Designing a minibinder for the ribonuclease P protein component

The target is the ribonuclease P protein component from an Armatimonadota bacterium.

Target sequence: MLPRKERLTDSEEFGQVFRRGRGVGGPLMLLKALKVRDDRVRVGVSVSRKLGKAVARNRAKRLLREAARRYVGAIRPGYDVVLVAKEGLASASFQEIVGSLGSLLFQARLLCSRRSPAESSSG

Starting binder sequence: PSEEELRRLAERGEVSEEEFERMKRIAKALGFEVYLAKRVKKRGKRRRTIFFIALYKNGVVYVARYIKDEEVEEQ

Predicted complex (target, then binder):
Amino acid sequence: MLPRKERLTDSEEFGQVFRRGRGVGGPLMLLKALKVRDDRVRVGVSVSRKLGKAVARNRAKRLLREAARRYVGAIRPGYDVVLVAKEGLASASFQEIVGSLGSLLFQARLLCSRRSPAESSSG
Amino acid sequence: PSEEELRRLAERGEVSEEEFERMKRIAKALGFEVYLAKRVKKRGKRRRTIFFIALYKNGVVYVARYIKDEEVEEQ
């Protein structure tokens, strides 16, 4: 689950990322990212109606949010990111979803190594 | 197995096939979750396969890719 401050839930802000953001996509999902003025990171999740019925769409939302939790600390500051589950995600394992998301974030140049334990002051 | 090696490889971003396989082994030995993806791009007779790995444990993530370039012959 994403921390509250890293959730993109406002409909207008979500729409801005959709309309103006840069996009990369694959068979499981579309990623849109929009640079914002402050150094926050927020992730919003949407599910295509083509993915399936309510149960399948709710599962897709939950899995995408959990996948995003893996990466949120490594996303470059200053971006709002929207993830749209495509119908292919309905049959994907969690491992495939996490791998696909990471590959898209990397392709979009949104990943950086901010929270490595080796980078802590204790080392 | 050494987490320092995982960190160094991830900082480079692009790794060899041997390094990619070693990252999997080290990560599993150290209890990291291992996530994989593959993307294929084809342009004429050339095929590029991009292998992606993400390693996750307790808020720490390491990522890297291995790129395989091939010339495809269809004769």

Every structure and every effect on binding described here is a computed prediction, not a measurement.

Trial 1. Q: Is predicted binding tighter or looser after p.Ala37Pro in the binder?
A: Much looser. Ala37, on the binder's first strand, rests against the target's helical Gly99, whereas the proline variant cannot be placed reliably on the target. Proline lacks a backbone NH and may distort the strand. The starting design remains the parent sequence, the best so far and the basis for the next trial.

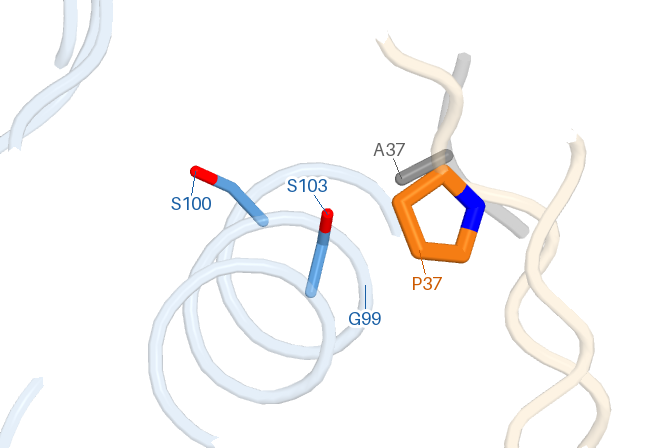
The p.Ala37Pro variant is overlaid on the parent's pose near target Gly99, Ser100 and Ser103, with the old side chain gray, the new one orange and target residues blue. In every panel, a dashed line is a polar contact in that particular model; the text counts only contacts that most of the models share.

Trial 2. Q: A quick check on p.Arg65Pro: predicted gain, loss or wash?
A: A large gain. On the binder's third strand, arginine and proline both lie against target Phe106, while binder Val60 loses contact with target Pro117. These contacts hardly explain the gain, though a rigid, uncharged ring may suit an aromatic neighbour on this arginine-rich target. Pro65 joins the parent sequence.

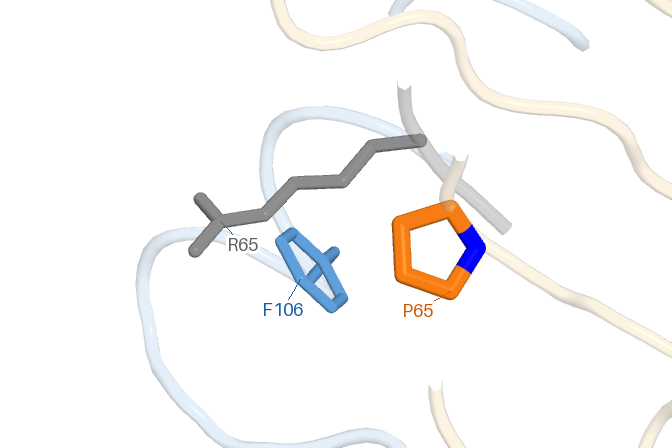
The p.Arg65Pro site is shown with target Phe106.

Trial 3. Q: If p.Glu33Tyr were made, would you expect a stronger or weaker binder?
A: Far weaker, by prediction. Glu33, on the first strand, forms a salt bridge with target Arg70, and with tyrosine no dependable binding arrangement emerges. A neutral ring cannot replace the charge pairing, which probably anchors this end of the strand. Glu33 stays.

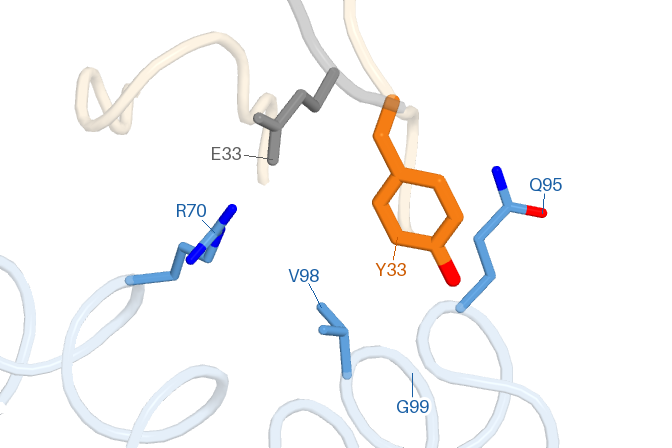
The p.Glu33Tyr site is shown with target Arg70, Gln95, Val98 and Gly99.

Trial 4. Q: Do p.Glu11Leu and p.Tyr35Phe together strengthen the binder's modelled hold on the target?
A: No, it becomes much weaker. In the binder's first helix, Glu11 only grazes target Ser113, whereas leucine leans on Arg114 and Arg115. On the first strand, Phe35 keeps tyrosine's contacts with target Gln95 and Val98 and adds Arg70. Losing an acid or a hydroxyl near arginines could outweigh the added contact, but either mutation might be responsible. Neither is kept.

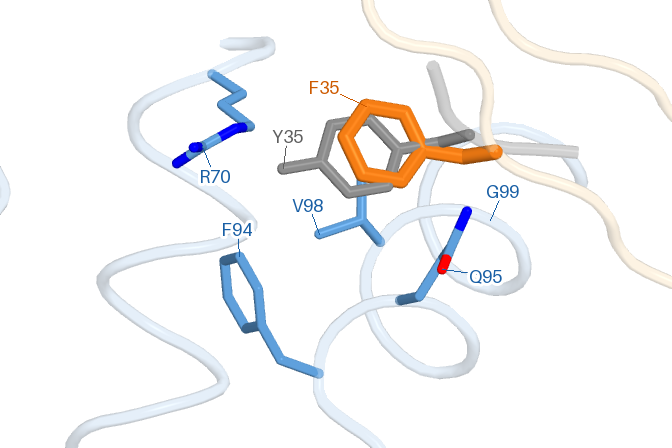
The p.Tyr35Phe site is shown with target Arg70, Phe94, Gln95, Val98 and Gly99.

Trial 5. Q: Might a variant with p.Ala37Asn and p.Tyr56Val be expected to bind more poorly?
A: No, it should bind better. Asn37 retains alanine's contact with target Gly99 and also reaches Ser103, to which it makes a hydrogen bond. On the second strand, Val56 meets target Arg70 as tyrosine did, with less bulk. A small amide is a plausible partner for serine, although the credit cannot be divided between the mutations. Both enter the parent sequence.

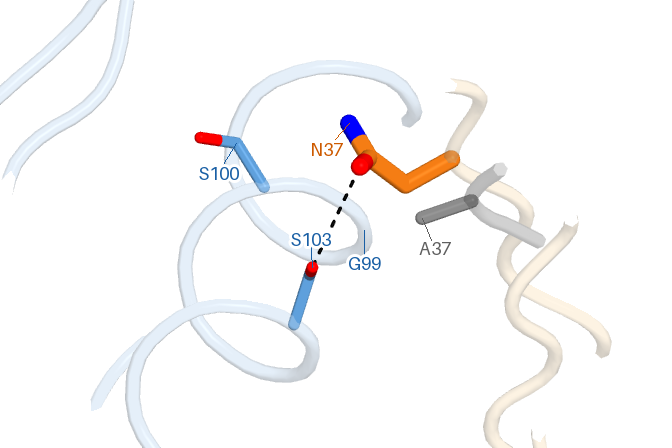
The p.Ala37Asn site is shown with target Gly99, Ser100 and Ser103.

Trial 6. Q: Tighter or looser predicted binding after p.Leu36Ile and p.Ala54Met?
A: Looser. First-strand residue 36 just brushes target Gly99 either way. On the second strand, Ala54 touches target Tyr71, and methionine extends to Gly99 and Gly102 as well. Binder Phe52 trades target Gly102 for Gln107, and binder Asn37 gains target Ser100. Methionine may crowd a tight space, though the isoleucine could also contribute. The pair is dropped.

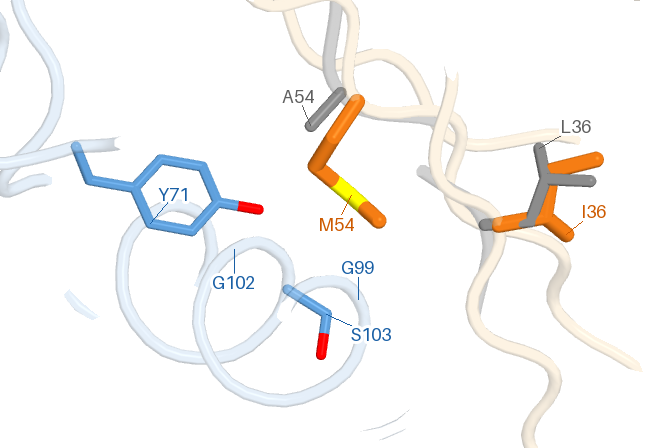
The p.Ala54Met and p.Leu36Ile sites are shown with target Tyr71, Gly99, Gly102 and Ser103.

Trial 7. Q: Do p.Phe52Leu and p.Val56Ile add up to a predicted gain, loss or wash?
A: A large loss. On the second strand, Phe52 covers target Gly102, Ser103 and Phe106, but leucine misses Gly102. Ile56 touches target Tyr71 in addition to Arg70, and a hydrogen bond that binder Tyr35 now makes to Arg70 in the parent disappears. The missing aromatic ring or a disturbance around Arg70 could be the cause. The parent sequence is unchanged.

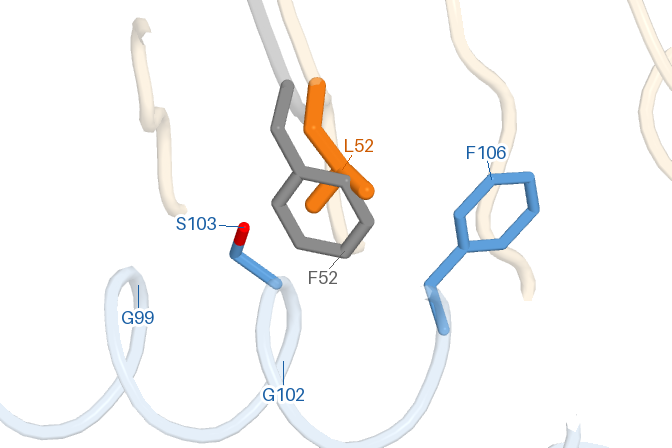
The p.Phe52Leu site is shown with target Gly99, Gly102, Ser103 and Phe106.

Trial 8. Q: With p.Arg39Asn and p.Val61Pro, would you expect a stronger or weaker binder?
A: Weaker, as modelled. From the first strand, Arg39 hydrogen-bonds to target Gln107 and the backbone of Gly25, while the shorter asparagine scarcely reaches Gln107. On the third strand, Pro61 adds target Arg70 to valine's contacts with Tyr71 and Ala74. Binder Phe52 gains target Leu111 and binder Val60 gains Ala74 and Arg114, but binder Val63 leaves Phe106. Lost hydrogen bonds or a shifted strand might explain the decline. Both mutations are discarded.

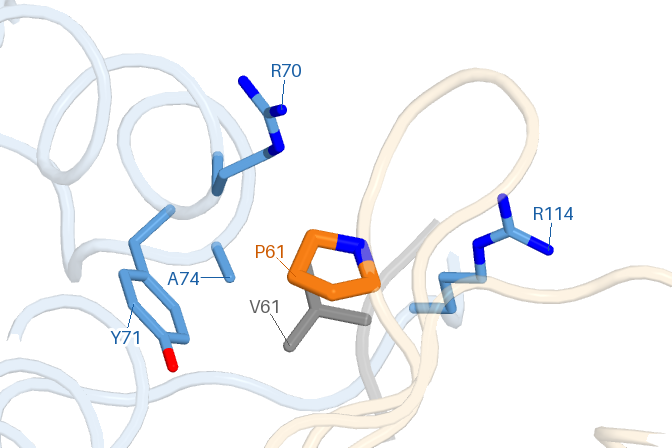
The p.Val61Pro site is shown with target Arg70, Tyr71, Ala74 and Arg114.

Trial 9. Q: Do p.Val34Met and p.Phe52Trp strengthen the predicted grip on the target?
A: No, it weakens greatly. First-strand Val34 has no lasting target contact, and methionine only skims Gln95. Trp52 keeps target Ser103 and Phe106 and exchanges Gly102 for Gln107. The double ring may be too bulky here, or methionine may support the strand less well than valine. Neither is carried forward.

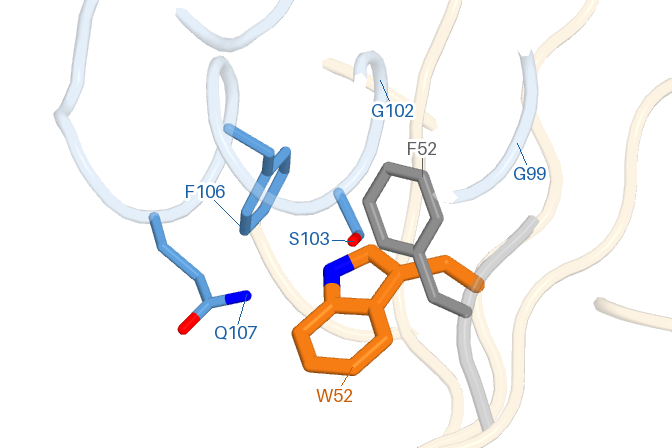
The p.Phe52Trp site is shown with target Gly99, Gly102, Ser103, Phe106 and Gln107.

Trial 10. Q: Might the p.Asn37Lys variant be expected to bind more poorly?
A: Yes, far poorer binding is expected. Asn37 fits against target Gly99 and hydrogen-bonds to Ser103, but with lysine the position of the binder becomes uncertain. A long, positive side chain probably suits neither this close approach to a helix nor the basic target. Asn37 is retained.

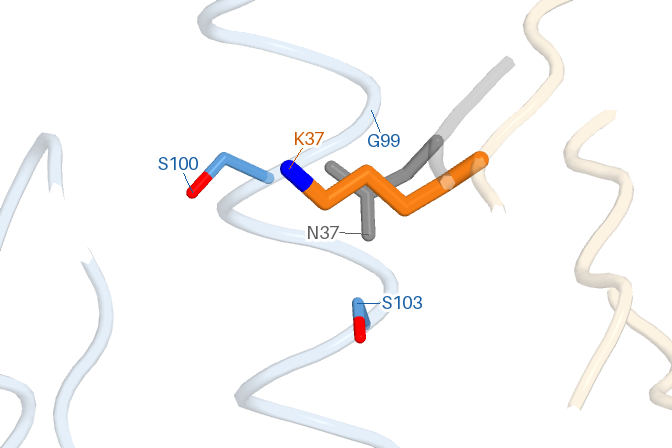
The p.Asn37Lys site is shown with target Gly99, Ser100 and Ser103.

Trial 11. Q: Is modelled binding tighter or looser after p.Val56Asn?
A: Much looser. Asparagine keeps valine's contact with target Arg70 and even adds a hydrogen bond to its backbone, so the contacts alone do not explain the drop. Valine favors strands and can shield the hydrocarbon part of arginine, and asparagine probably does both less well. Val56 stays.

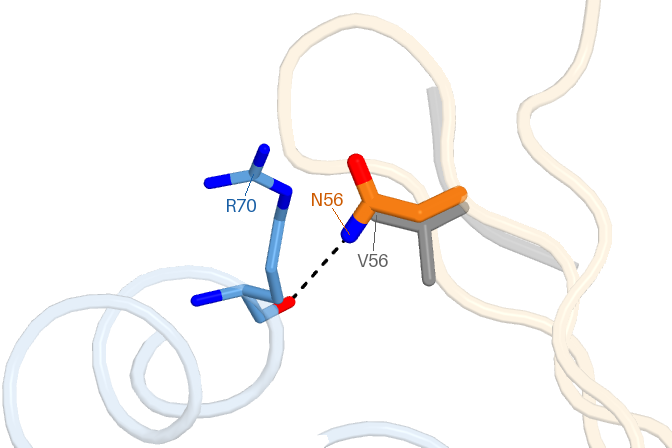
The p.Val56Asn site is shown with target Arg70.

Trial 12. Q: What about p.Asn37His: predicted gain, loss or wash?
A: A wash. Histidine lies against target Gly99, Ser100 and Ser103 but lacks asparagine's hydrogen bond to Ser103. That bond therefore seems dispensable, perhaps because broader contact from a compact polar ring compensates. With no clear advantage to switching, the parent sequence keeps Asn37.

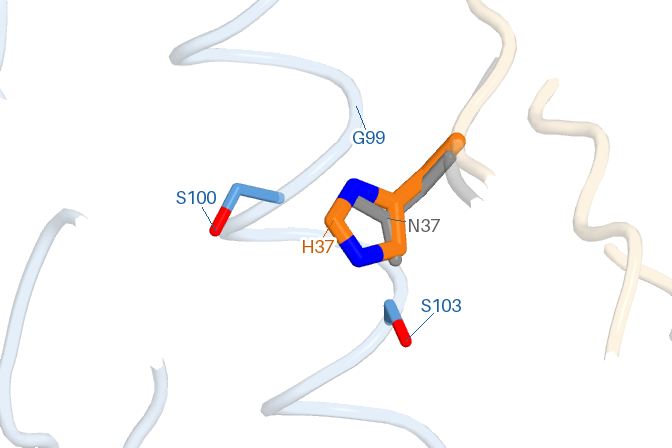
The p.Asn37His site is shown with target Gly99, Ser100 and Ser103.

Trial 13. Q: If p.Tyr35Glu were made, would you predict a stronger or weaker binder?
A: Far weaker, by prediction. Tyr35 sets its ring against target Gln95 and Val98 and hydrogen-bonds to Arg70, whereas the glutamate variant yields no trustworthy complex. An acid might seem a good match for arginine, but it probably cannot replace the ring's cover of nonpolar Val98. The mutation is rejected.

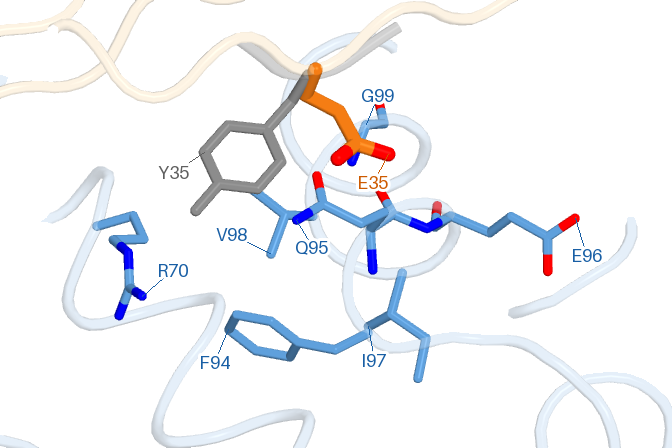
The p.Tyr35Glu variant is overlaid on the parent's pose near target Arg70, Gln95, Val98 and Gly99.

Trial 14. Q: Does p.Leu36Ser strengthen the computed hold on the target?
A: No, it gets weaker. Both side chains make only glancing contact with target Gly99, and binder Asn37 picks up target Ser100, so the interface offers little explanation. Neighbouring strand residues point opposite ways, and leucine may fit the binder's own core better than its substitutes do. Leu36 remains.

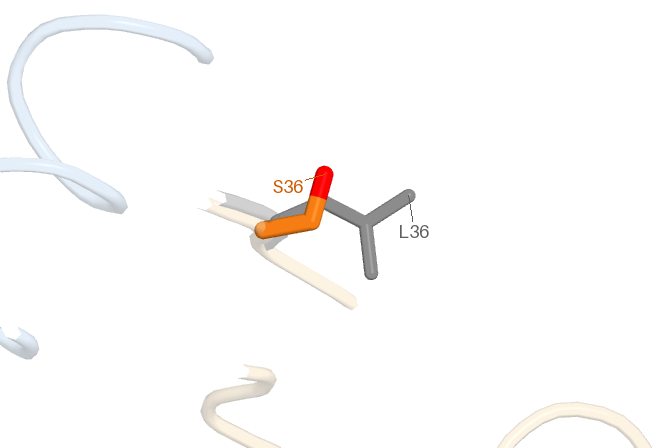
The p.Leu36Ser site is shown, with no target residue near enough to draw.

Trial 15. Q: Might the p.Glu33Arg variant be expected to bind more poorly?
A: Yes, much poorer binding is expected. Glutamate's salt bridge with target Arg70 is gone, and no convincing placement of the binder is found. Like charges would repel, but neutral tyrosine also fares badly here, so the missing negative charge is the likelier common cause. Glu33 is kept.

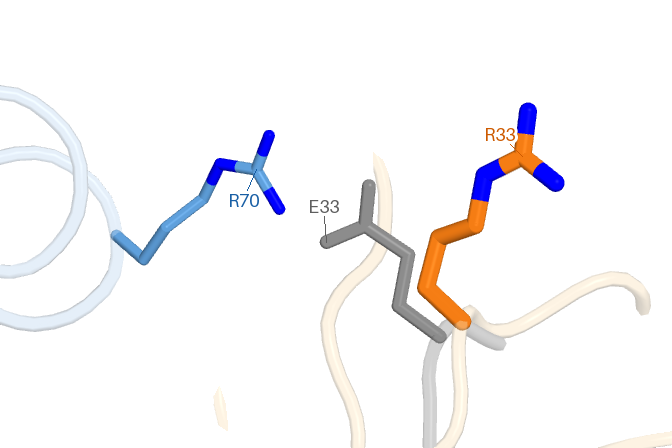
The p.Glu33Arg site is shown with target Arg70.

Trial 16. Q: Tighter or looser predicted binding after p.Phe52Tyr?
A: Tighter. Tyrosine stays against target Ser103 and Phe106 and moves from Gly102 to Gln107, while binder Asn37 gains target Ser100. Tryptophan touches the same residues in trial 9, so those contacts alone do not ensure a gain. A single ring with a polar tip may best fit this partly aromatic, partly polar patch. Tyr52 joins the parent sequence.

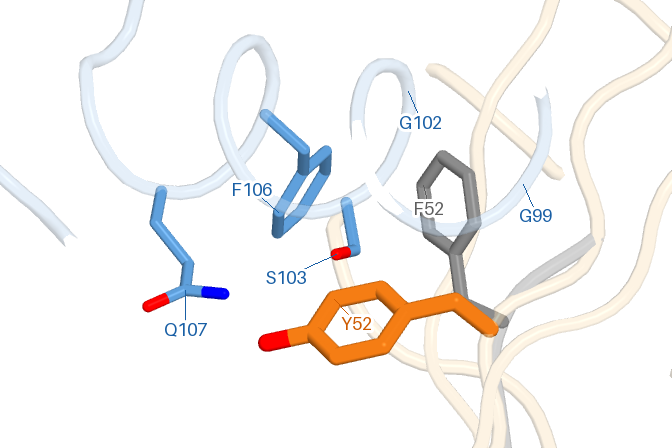
The p.Phe52Tyr site is shown with target Gly102, Ser103, Phe106 and Gln107.

Trial 17. Q: A quick check on p.Tyr62Pro: predicted gain, loss or wash?
A: A large loss. Tyr62 has no persistent contact with the target, yet the proline variant cannot be docked with any certainty. The position lies on the third strand between binder Val61 and Val63, which both touch the target, so proline may disrupt the backbone that presents them. Tyr62 stays.

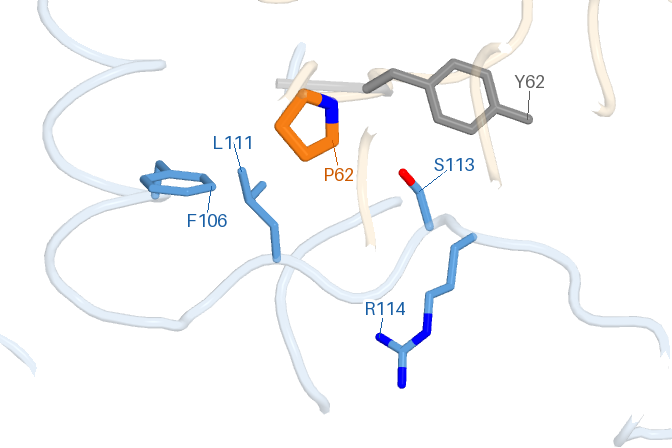
The p.Tyr62Pro variant is overlaid on the parent's pose near target Phe106, Leu111, Ser113 and Arg114.

Trial 18. Q: Would p.Glu11Ser with p.Pro65Ala make a stronger or weaker binder in the prediction?
A: Weaker. Glu11 lightly touches target Ser116, and serine has no consistent contact. Ala65 still meets target Phe106, as proline does. Losing proline's rigidity would fit trial 2, and losing an acid near the target's basic tail would fit trial 4, but the effects cannot be separated. Neither mutation is adopted.

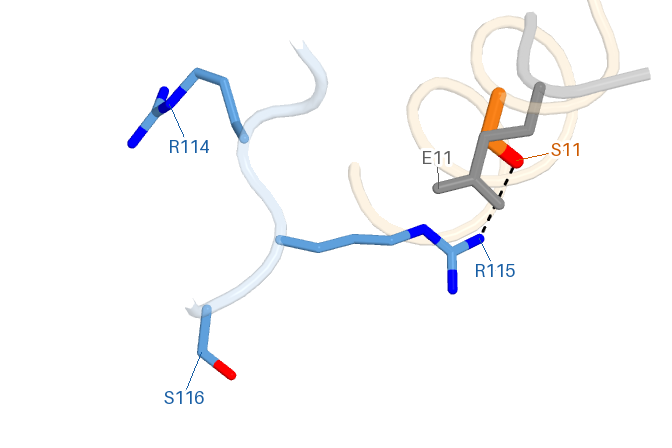
The p.Glu11Ser site is shown with target Arg114, Arg115 and Ser116.

Trial 19. Q: Does p.Val61Ile strengthen the binder's predicted hold on the target?
A: No, it becomes far weaker. Both residues sit against target Tyr71 and Ala74, so the contacts do not account for the difference. The site may be closely fitted to valine, with no room for an extra carbon. Val61 is retained.

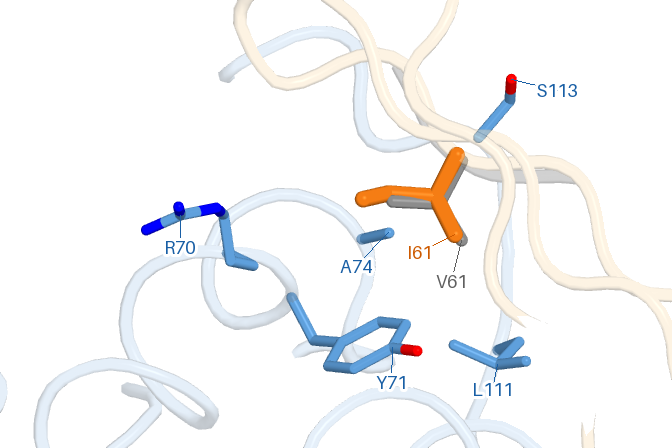
The p.Val61Ile site is shown with target Arg70, Tyr71, Ala74 and Leu111.

The best design overall comes from trial 16 and carries p.Ala37Asn, p.Phe52Tyr, p.Tyr56Val and p.Arg65Pro. It is predicted to bind far better than the starting design, with a confidently modelled interface.

Final binder sequence: PSEEELRRLAERGEVSEEEFERMKRIAKALGFEVYLNKRVKKRGKRRRTIFYIALVKNGVVYVAPYIKDEEVEEQ

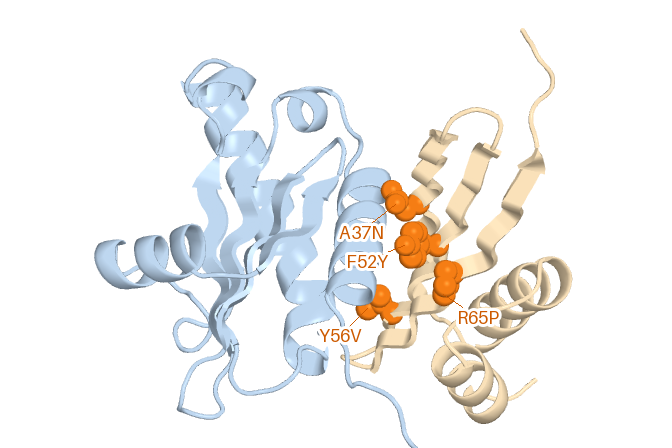
The whole final complex is shown with the target pale blue, the binder pale orange and the side chains that differ from the start as orange spheres.

For this target, the predictions favor three strands laid across the helices bearing Arg70 to Ala74 and Gln95 to Gln107. Around target Arg70, they favor an acid at binder position 33, a tyrosine at 35 that also covers Gln95 and Val98, and a small nonpolar valine at 56. Facing target Gly99 and Ser103, position 37 takes a compact polar residue, asparagine or histidine.

Around target Phe106, the preferred binder residues are tyrosine at 52 and proline at 65, beside the unvaried Val63. Small side chains, binder Ala54 and Val61, suit target Tyr71. Binder Arg39, which ends up against target Pro27, and Ala54 are changed only in paired trials, so their roles are less certain.

The predictions argue against proline at binder positions 37 and 62, lysine at 37, removing the acid at 33, glutamate at 35, serine at 36, asparagine at 56 and isoleucine at 61. Extra contacts often accompany weaker predicted binding here, so matching size and charge while preserving the strands appears to matter more than touching more of the target.